# A nanobody against a recombinase domain, step by step

The target is a resolvase/invertase-type recombinase catalytic domain-containing protein from Pseudooceanicola.

Target sequence: MESVIWGYVLTGPGRPSRETQLKVMGYVGADLGNGGTVWEDDLPARATRPQSQLHERNFLLGNLSAGDRVHFASLLCLGVSPQDVDWMLDQLKRKGATVIIHEGIREIDPADDRTGVLEEFEKARRAMHVRRSRAKKRESE

Starting nanobody, numbered sequentially along its chain: DVQLVESGGGLVQPGGSLRLSCAASESNVSSYDMAWYRQGPGEQRELVAVITRVDFPMYADSVKGRFTISRDNAKNMVYLLMSNLRPEDTAVYYCNRLSRGPWGQGTQVTVSS

A model of the two together, with the target as the first chain:
Amino acid sequence: MESVIWGYVLTGPGRPSRETQLKVMGYVGADLGNGGTVWEDDLPARATRPQSQLHERNFLLGNLSAGDRVHFASLLCLGVSPQDVDWMLDQLKRKGATVIIHEGIREIDPADDRTGVLEEFEKARRAMHVRRSRAKKRESE
Amino acid sequence: DVQLVESGGGLVQPGGSLRLSCAASESNVSSYDMAWYRQGPGEQRELVAVITRVDFPMYADSVKGRFTISRDNAKNMVYLLMSNLRPEDTAVYYCNRLSRGPWGQGTQVTVSS
Repeated sequence: MESVIWGYVLTGPGRPSRETQLKVMGYVGADLGNGGTVWEDDLPARATRPQSQLHERNFLLGNLSAGDRVHFASLLCLGVSPQDVDWMLDQLKRKGATVIIHEGIREIDPADDRTGVLEEFEKARRAMHVRRSRAKKRESE
Repeated sequence: DVQLVESGGGLVQPGGSLRLSCAASESNVSSYDMAWYRQGPGEQRELVAVITRVDFPMYADSVKGRFTISRDNAKNMVYLLMSNLRPEDTAVYYCNRLSRGPWGQGTQVTVSS
């Protein structure tokens, strides 16, 4: 009857640690209320096939009901590329679920025009890669 | 410290049923989201069913309507009732926590004429 609230953690190259993502979502080892839990995937550095490799994401998507909400620490946790995020939002739309991004405290309705969300995702992804490159240069100096 | 022992597998004809059991020796299964996984010949281990700490069940699309996950917290047991079994359900089945501890030996389910 009541909608379920889920969390999703995506770790991997250039993404925040599991602990950081859980803190941003306010998850402390309990469910997100109303029967939910946090689902998690770790993307290996060389993995480029997210629709087949993010097993817990796929399981979650297959079990969503209309009105469910899925919480993420940041936009970068929705997927690995704008194409993957577009696919992810399409799956959420088909299930009638919504997205909550804790960084910046925003709600995304997957049925809405996603052009701006996808552009924002790509900008964040590029900025993350620049920071990673600069951090590696400082480490090797 | 925590051991999960799977049992109840066997050879069954297509359309048959089996109930798998998962016994926990030390941990309270009620404290975790519990899951069944399976691994077929030459395949990666895949998530089949989850039961959350508040008894909310979830299933892979390939088994929805045929499999039922449940738990008995008093007996510290998790179950997977499998109905209308198909040859593609042939696999070693494993019980584990969703956040993953060590894997047990699993229990073999073979669906064949």

Every structure and every shift in binding here is computed, and none has been checked by measurement.

## CDR2 and its neighbours

After V54H and Y59F, is the binder predicted to hold the target more or less avidly? More avidly, it seems. In CDR2, His54 rests against target Gly35 as valine did, and the binder's Phe59 keeps a backbone hydrogen bond to target Asn63, which needs no tyrosine hydroxyl. These unchanged contacts leave the gain unexplained. The variant becomes the template, the design on which further replacements are made.

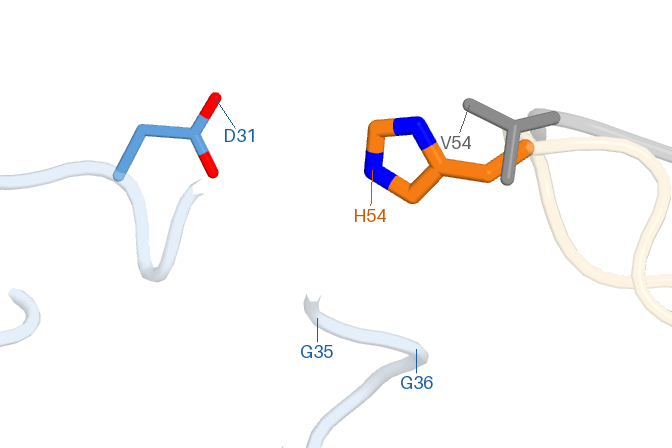
V54H near target Asp31, Gly35 and Gly36, with the old side chain gray, the new one orange and target residues blue. Dashes in these pictures mark polar contacts in a single prediction; the text counts only contacts that most of the models share.

Is T52V with F59Y an improvement or a regression in predicted binding? A large regression. The template's Thr52 touches target Trp6, but the variant cannot be placed reliably. Since Tyr59 is tolerated in the starting design, suspicion falls on losing the threonine hydroxyl.

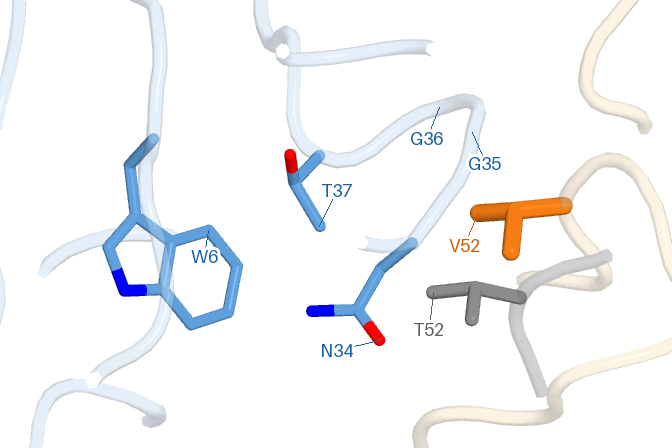
T52V beside target Trp6, Gly35 and Thr37.

What is the computed outcome of R53G with F56L? A sharp reduction in binding. In the template, Arg53 grazes target Thr37 and Phe56 lies against target Val4 and Trp6; the variant has no dependable bound structure. Glycine may make the loop too flexible, though this step cannot separate the replacements.

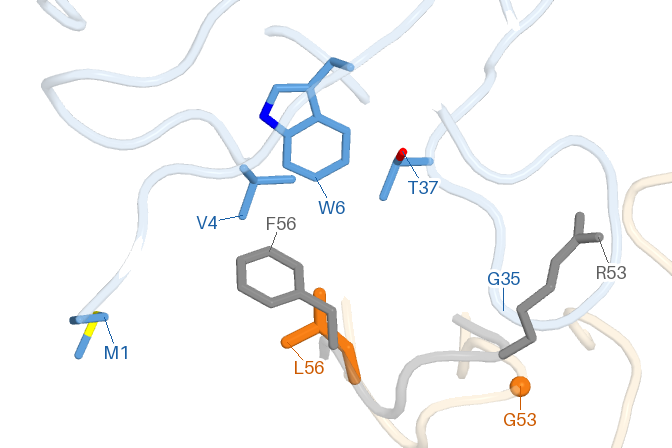
F56L and R53G with target Val4, Trp6 and Thr37.

Would a variant with R53A and F59P lose its grip? Yes, its modelled grip loosens greatly. No convincing complex emerges. Alanine removes the arginine's reach and charge, while proline constrains the backbone and lacks an amide hydrogen, which could upset the bond to target Asn63.

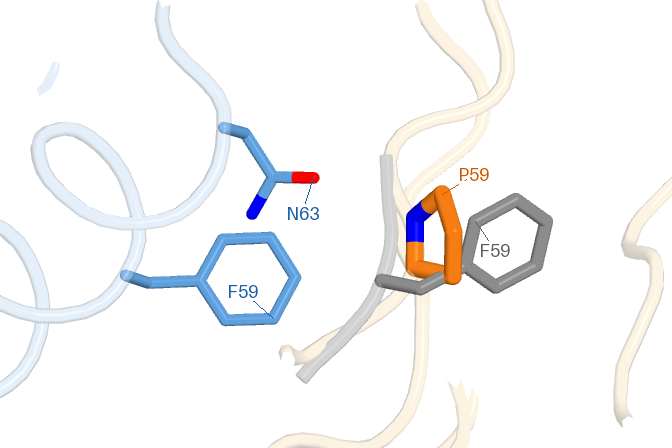
F59P laid onto the template's pose, near target Phe59 and Asn63.

Are D33Y and M58E expected to enhance or reduce affinity? To reduce it steeply. The template's Asp33, in CDR1, hydrogen-bonds to target Thr37, and its Met58 nestles among target Trp6, Trp39, Phe59, Leu60 and Asn63. The variant's placement is uncertain, but burying a charge in that largely hydrophobic patch is probably costly.

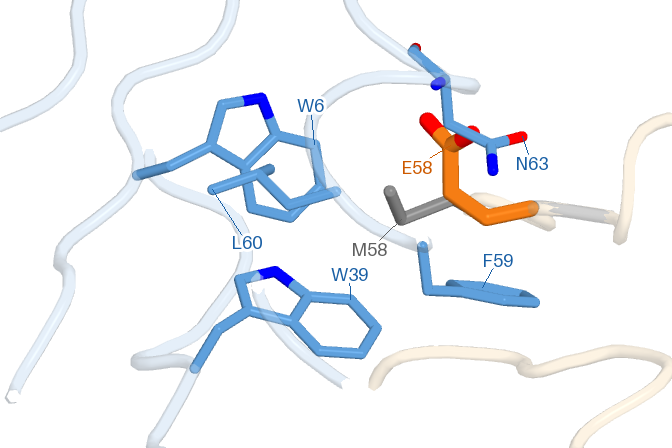
M58E overlaid on the template's pose, among target Trp6, Trp39, Phe59 and Leu60.

After V50I and H54N, is binding more or less avid? Far less, by prediction. The template's Val50 sits against target Trp39 and Phe59, and its His54 against target Gly35. Isoleucine may crowd the aromatic rings, but without a trustworthy structure either replacement could be responsible.

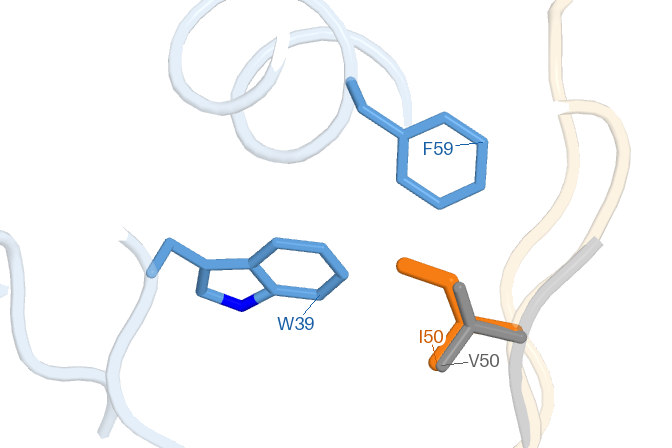
V50I superimposed on the template's pose, beside target Trp39 and Phe59.

Does M58Y with L98F improve on the template or fall behind it? It falls far behind in computed binding. The binder's Met58 and its CDR3 residue Leu98 both touch target Trp39. Two bulky rings may not fit there, and the variant finds no clear seat.

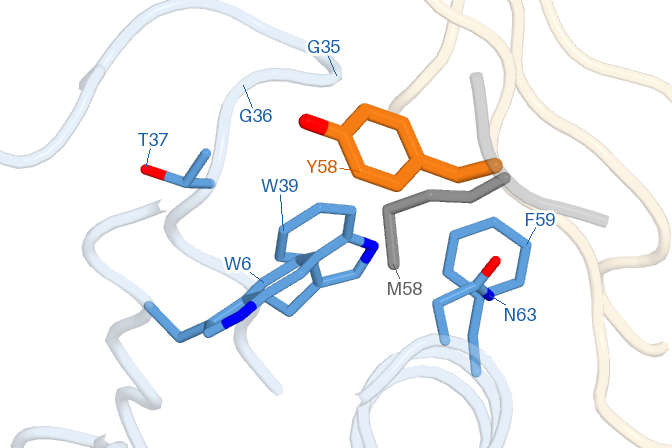
M58Y with target Trp6, Trp39, Phe59 and Asn63.

What do T52Q and F59W do to binding? They bring a large predicted reduction. Both enlarge binder residues, one touching target Trp6 and the other bonded through its backbone to target Asn63. Crowding is plausible, although the new contacts cannot be assigned.

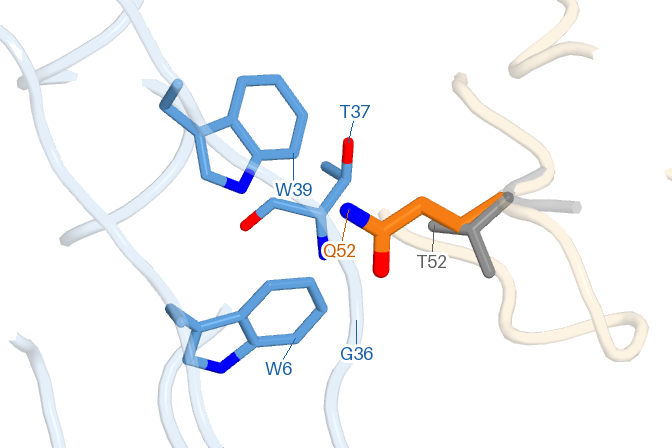
T52Q laid onto the template's pose, near target Trp6, Thr37 and Trp39.

Would D33A alone loosen the grip? Yes, severely, in the model. Alanine cannot make the aspartate's hydrogen bond to target Thr37, and the binder's position becomes uncertain. This suggests that the polar contact helps anchor CDR1.

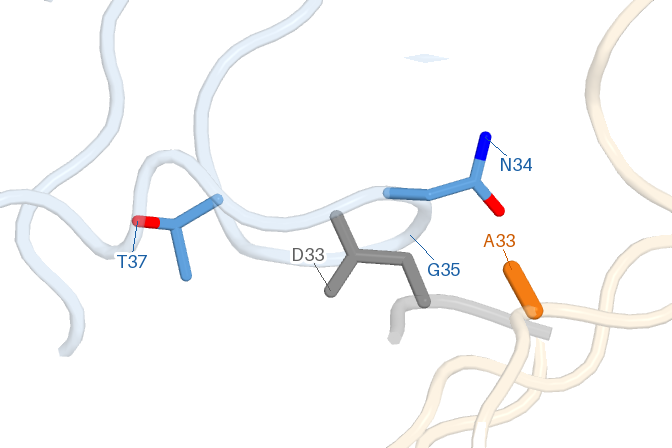
D33A beside target Asn34, Gly35 and Thr37.

Should we expect R53I to raise or lower affinity? To lower it greatly. The variant has no reliable placement, even though the template's Arg53 only brushes target Thr37. So faint a contact does not explain the loss; charge or loop shape may matter.

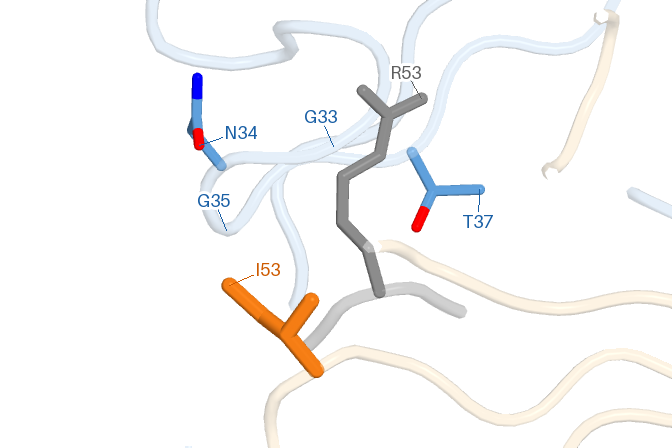
R53I near target Asn34, Gly35 and Thr37.

## CDR3 and the loops across from it

After F56L and L98H, does the binder attach more or less avidly? Much more avidly, the prediction says. Leu56 keeps target Trp6 but gives up Val4, and the binder's Asp33 loses its packing against target Thr37 while keeping the hydrogen bond. His98 preserves leucine's contact with target Trp39 and also touches and hydrogen-bonds to target Glu56.

A ring that can donate a hydrogen bond plausibly suits this spot between an aromatic and an acid, though neither replacement is tested alone. Both enter the template. F56L's earlier poor showing now looks more attributable to its partner, R53G.

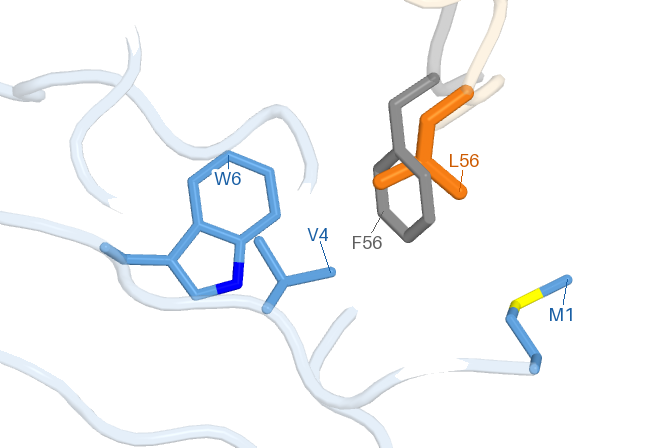
F56L with target Met1, Val4 and Trp6.

Is V50T with S99G an advance or a regression? A large regression in modelled binding. Thr50 still meets target Trp39 and Phe59, but brings a hydroxyl to a hydrophobic surface. In CDR3, Gly99 loses serine's hydrogen bond to target Glu56 and scarcely reaches it. Either cost could outweigh the contacts gained elsewhere: binder Asp33 against target Thr37, and a hydrogen bond from binder Arg53 to target Tyr27.

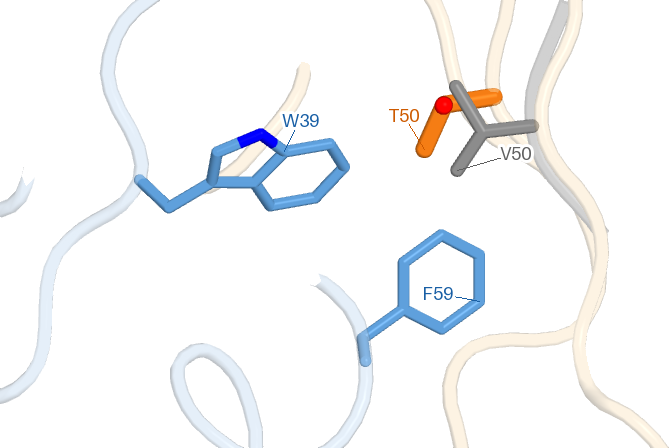
V50T beside target Trp39 and Phe59.

What is the outcome of R53M? A steep drop in predicted binding. In this template, Arg53 hydrogen-bonds to the backbone of target Gly29. Methionine instead leans on target Asp31, and the bond from binder Ser99 to target Glu56 also disappears. Length without arginine's polar tip appears insufficient.

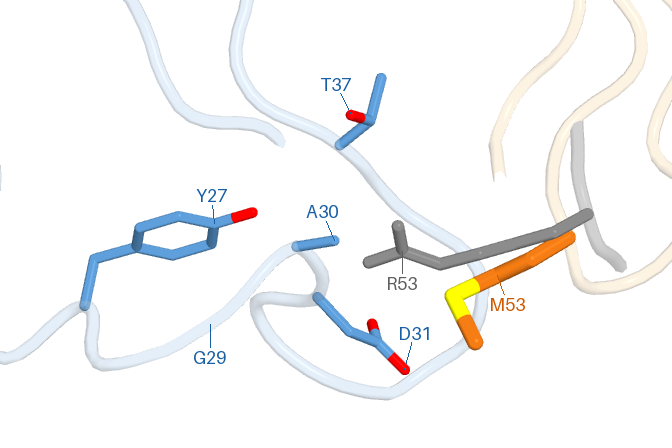
R53M among target Tyr27, Gly29 and Asp31.

If S99L were made, would the grip slip? Yes, it is predicted to loosen. Leucine trades the hydrogen bond to target Glu56 for packing against target Glu40, while binder Asp33 regains its packing on target Thr37. A greasy side chain seems a poor match for two acids.

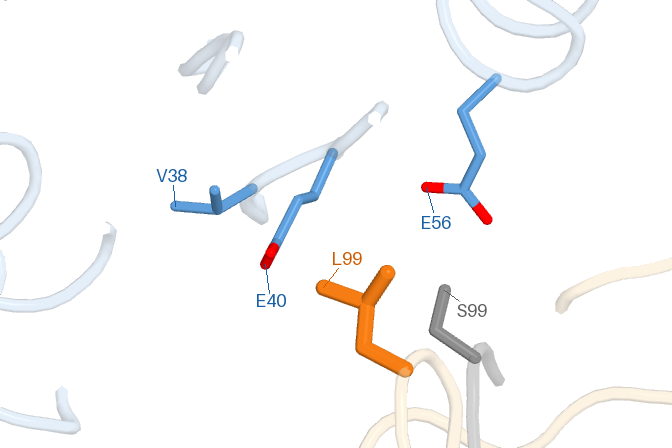
S99L with target Val38, Glu40 and Glu56.

Are V50I and H54Y expected to enhance or reduce affinity? To reduce it heavily. The template's His54 now hydrogen-bonds to target Asp31 and touches both it and Gly35; the variant yields no credible complex. Tyrosine may be too long for that bond, but V50I has twice accompanied a large loss, so the blame is unresolved.

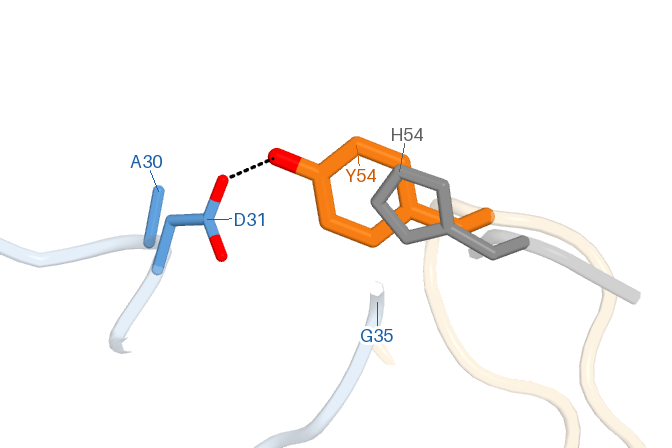
H54Y near target Ala30, Asp31 and Gly35.

After D33S and M58S, is the target held more or less avidly? Far less, the computation suggests. The bound arrangement is unclear. Serine may fall short of the bond that Asp33 makes to target Thr37, and probably cannot fill Met58's place among the target's aromatic rings.

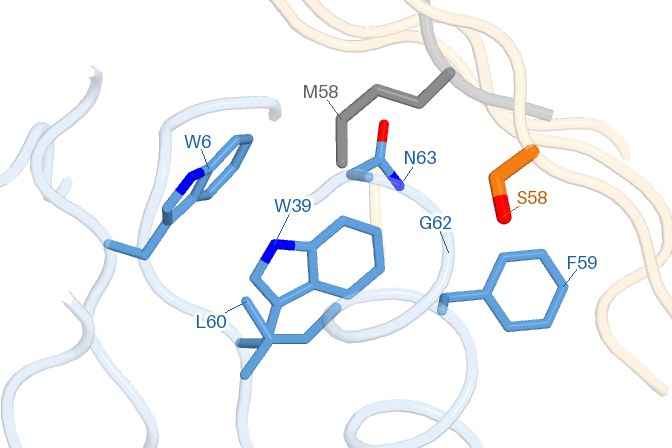
M58S among target Trp6, Trp39, Phe59 and Asn63.

Is S99Q an improvement or a regression over the template? An improvement in predicted binding. Glutamine retains serine's hydrogen bond to target Glu56, packs against that residue and adds a hydrogen bond to the backbone of target Glu40. Extra reach seems useful here when it ends in a polar group, and the replacement is kept.

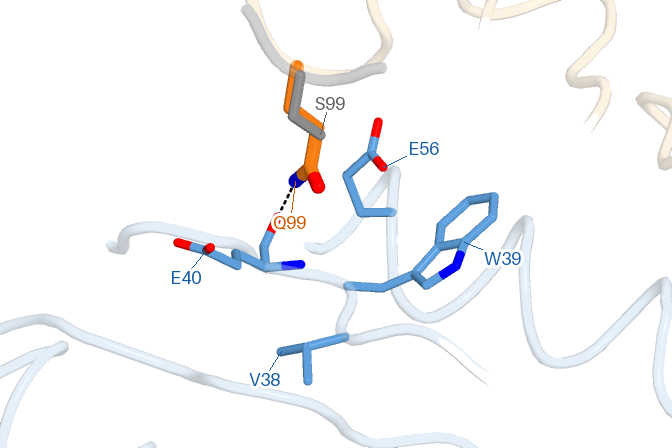
S99Q with target Trp39, Glu40 and Glu56.

## The whole interface

The best design carries V54H, F56L, Y59F, L98H and S99Q, and is predicted to bind far better than the start, with a confidently modelled interface.

Its sequence: DVQLVESGGGLVQPGGSLRLSCAASESNVSSYDMAWYRQGPGEQRELVAVITRHDLPMFADSVKGRFTISRDNAKNMVYLLMSNLRPEDTAVYYCNRHQRGPWGQGTQVTVSS

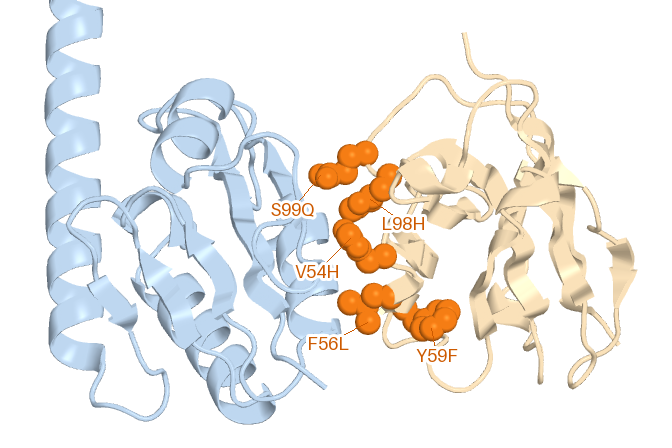
The final complex, with the target pale blue, the binder pale orange and side chains that differ from the start as orange spheres.

So what does this target want? The predictions favor hydrophobic side chains of moderate size over its Trp6, Trp39 and Phe59, supplied by the binder's Val50, Leu56, Met58 and framework Leu47. Around that patch they favor hydrogen bonds: Asp33 to target Thr37, His54 to target Asp31, the backbone of binder residue 59 to target Asn63, and His98 and Gln99 to target Glu56, with Gln99 also reaching the backbone of target Glu40.

On the binder, they argue against replacing Arg53, however modest its contacts look, trimming Asp33 to alanine, or putting leucine at 99. Less certainly, because the evidence comes from paired replacements, they favor keeping Thr52 and avoiding a larger or polar residue at 50, a charged, aromatic or tiny one at 58, and proline at 59.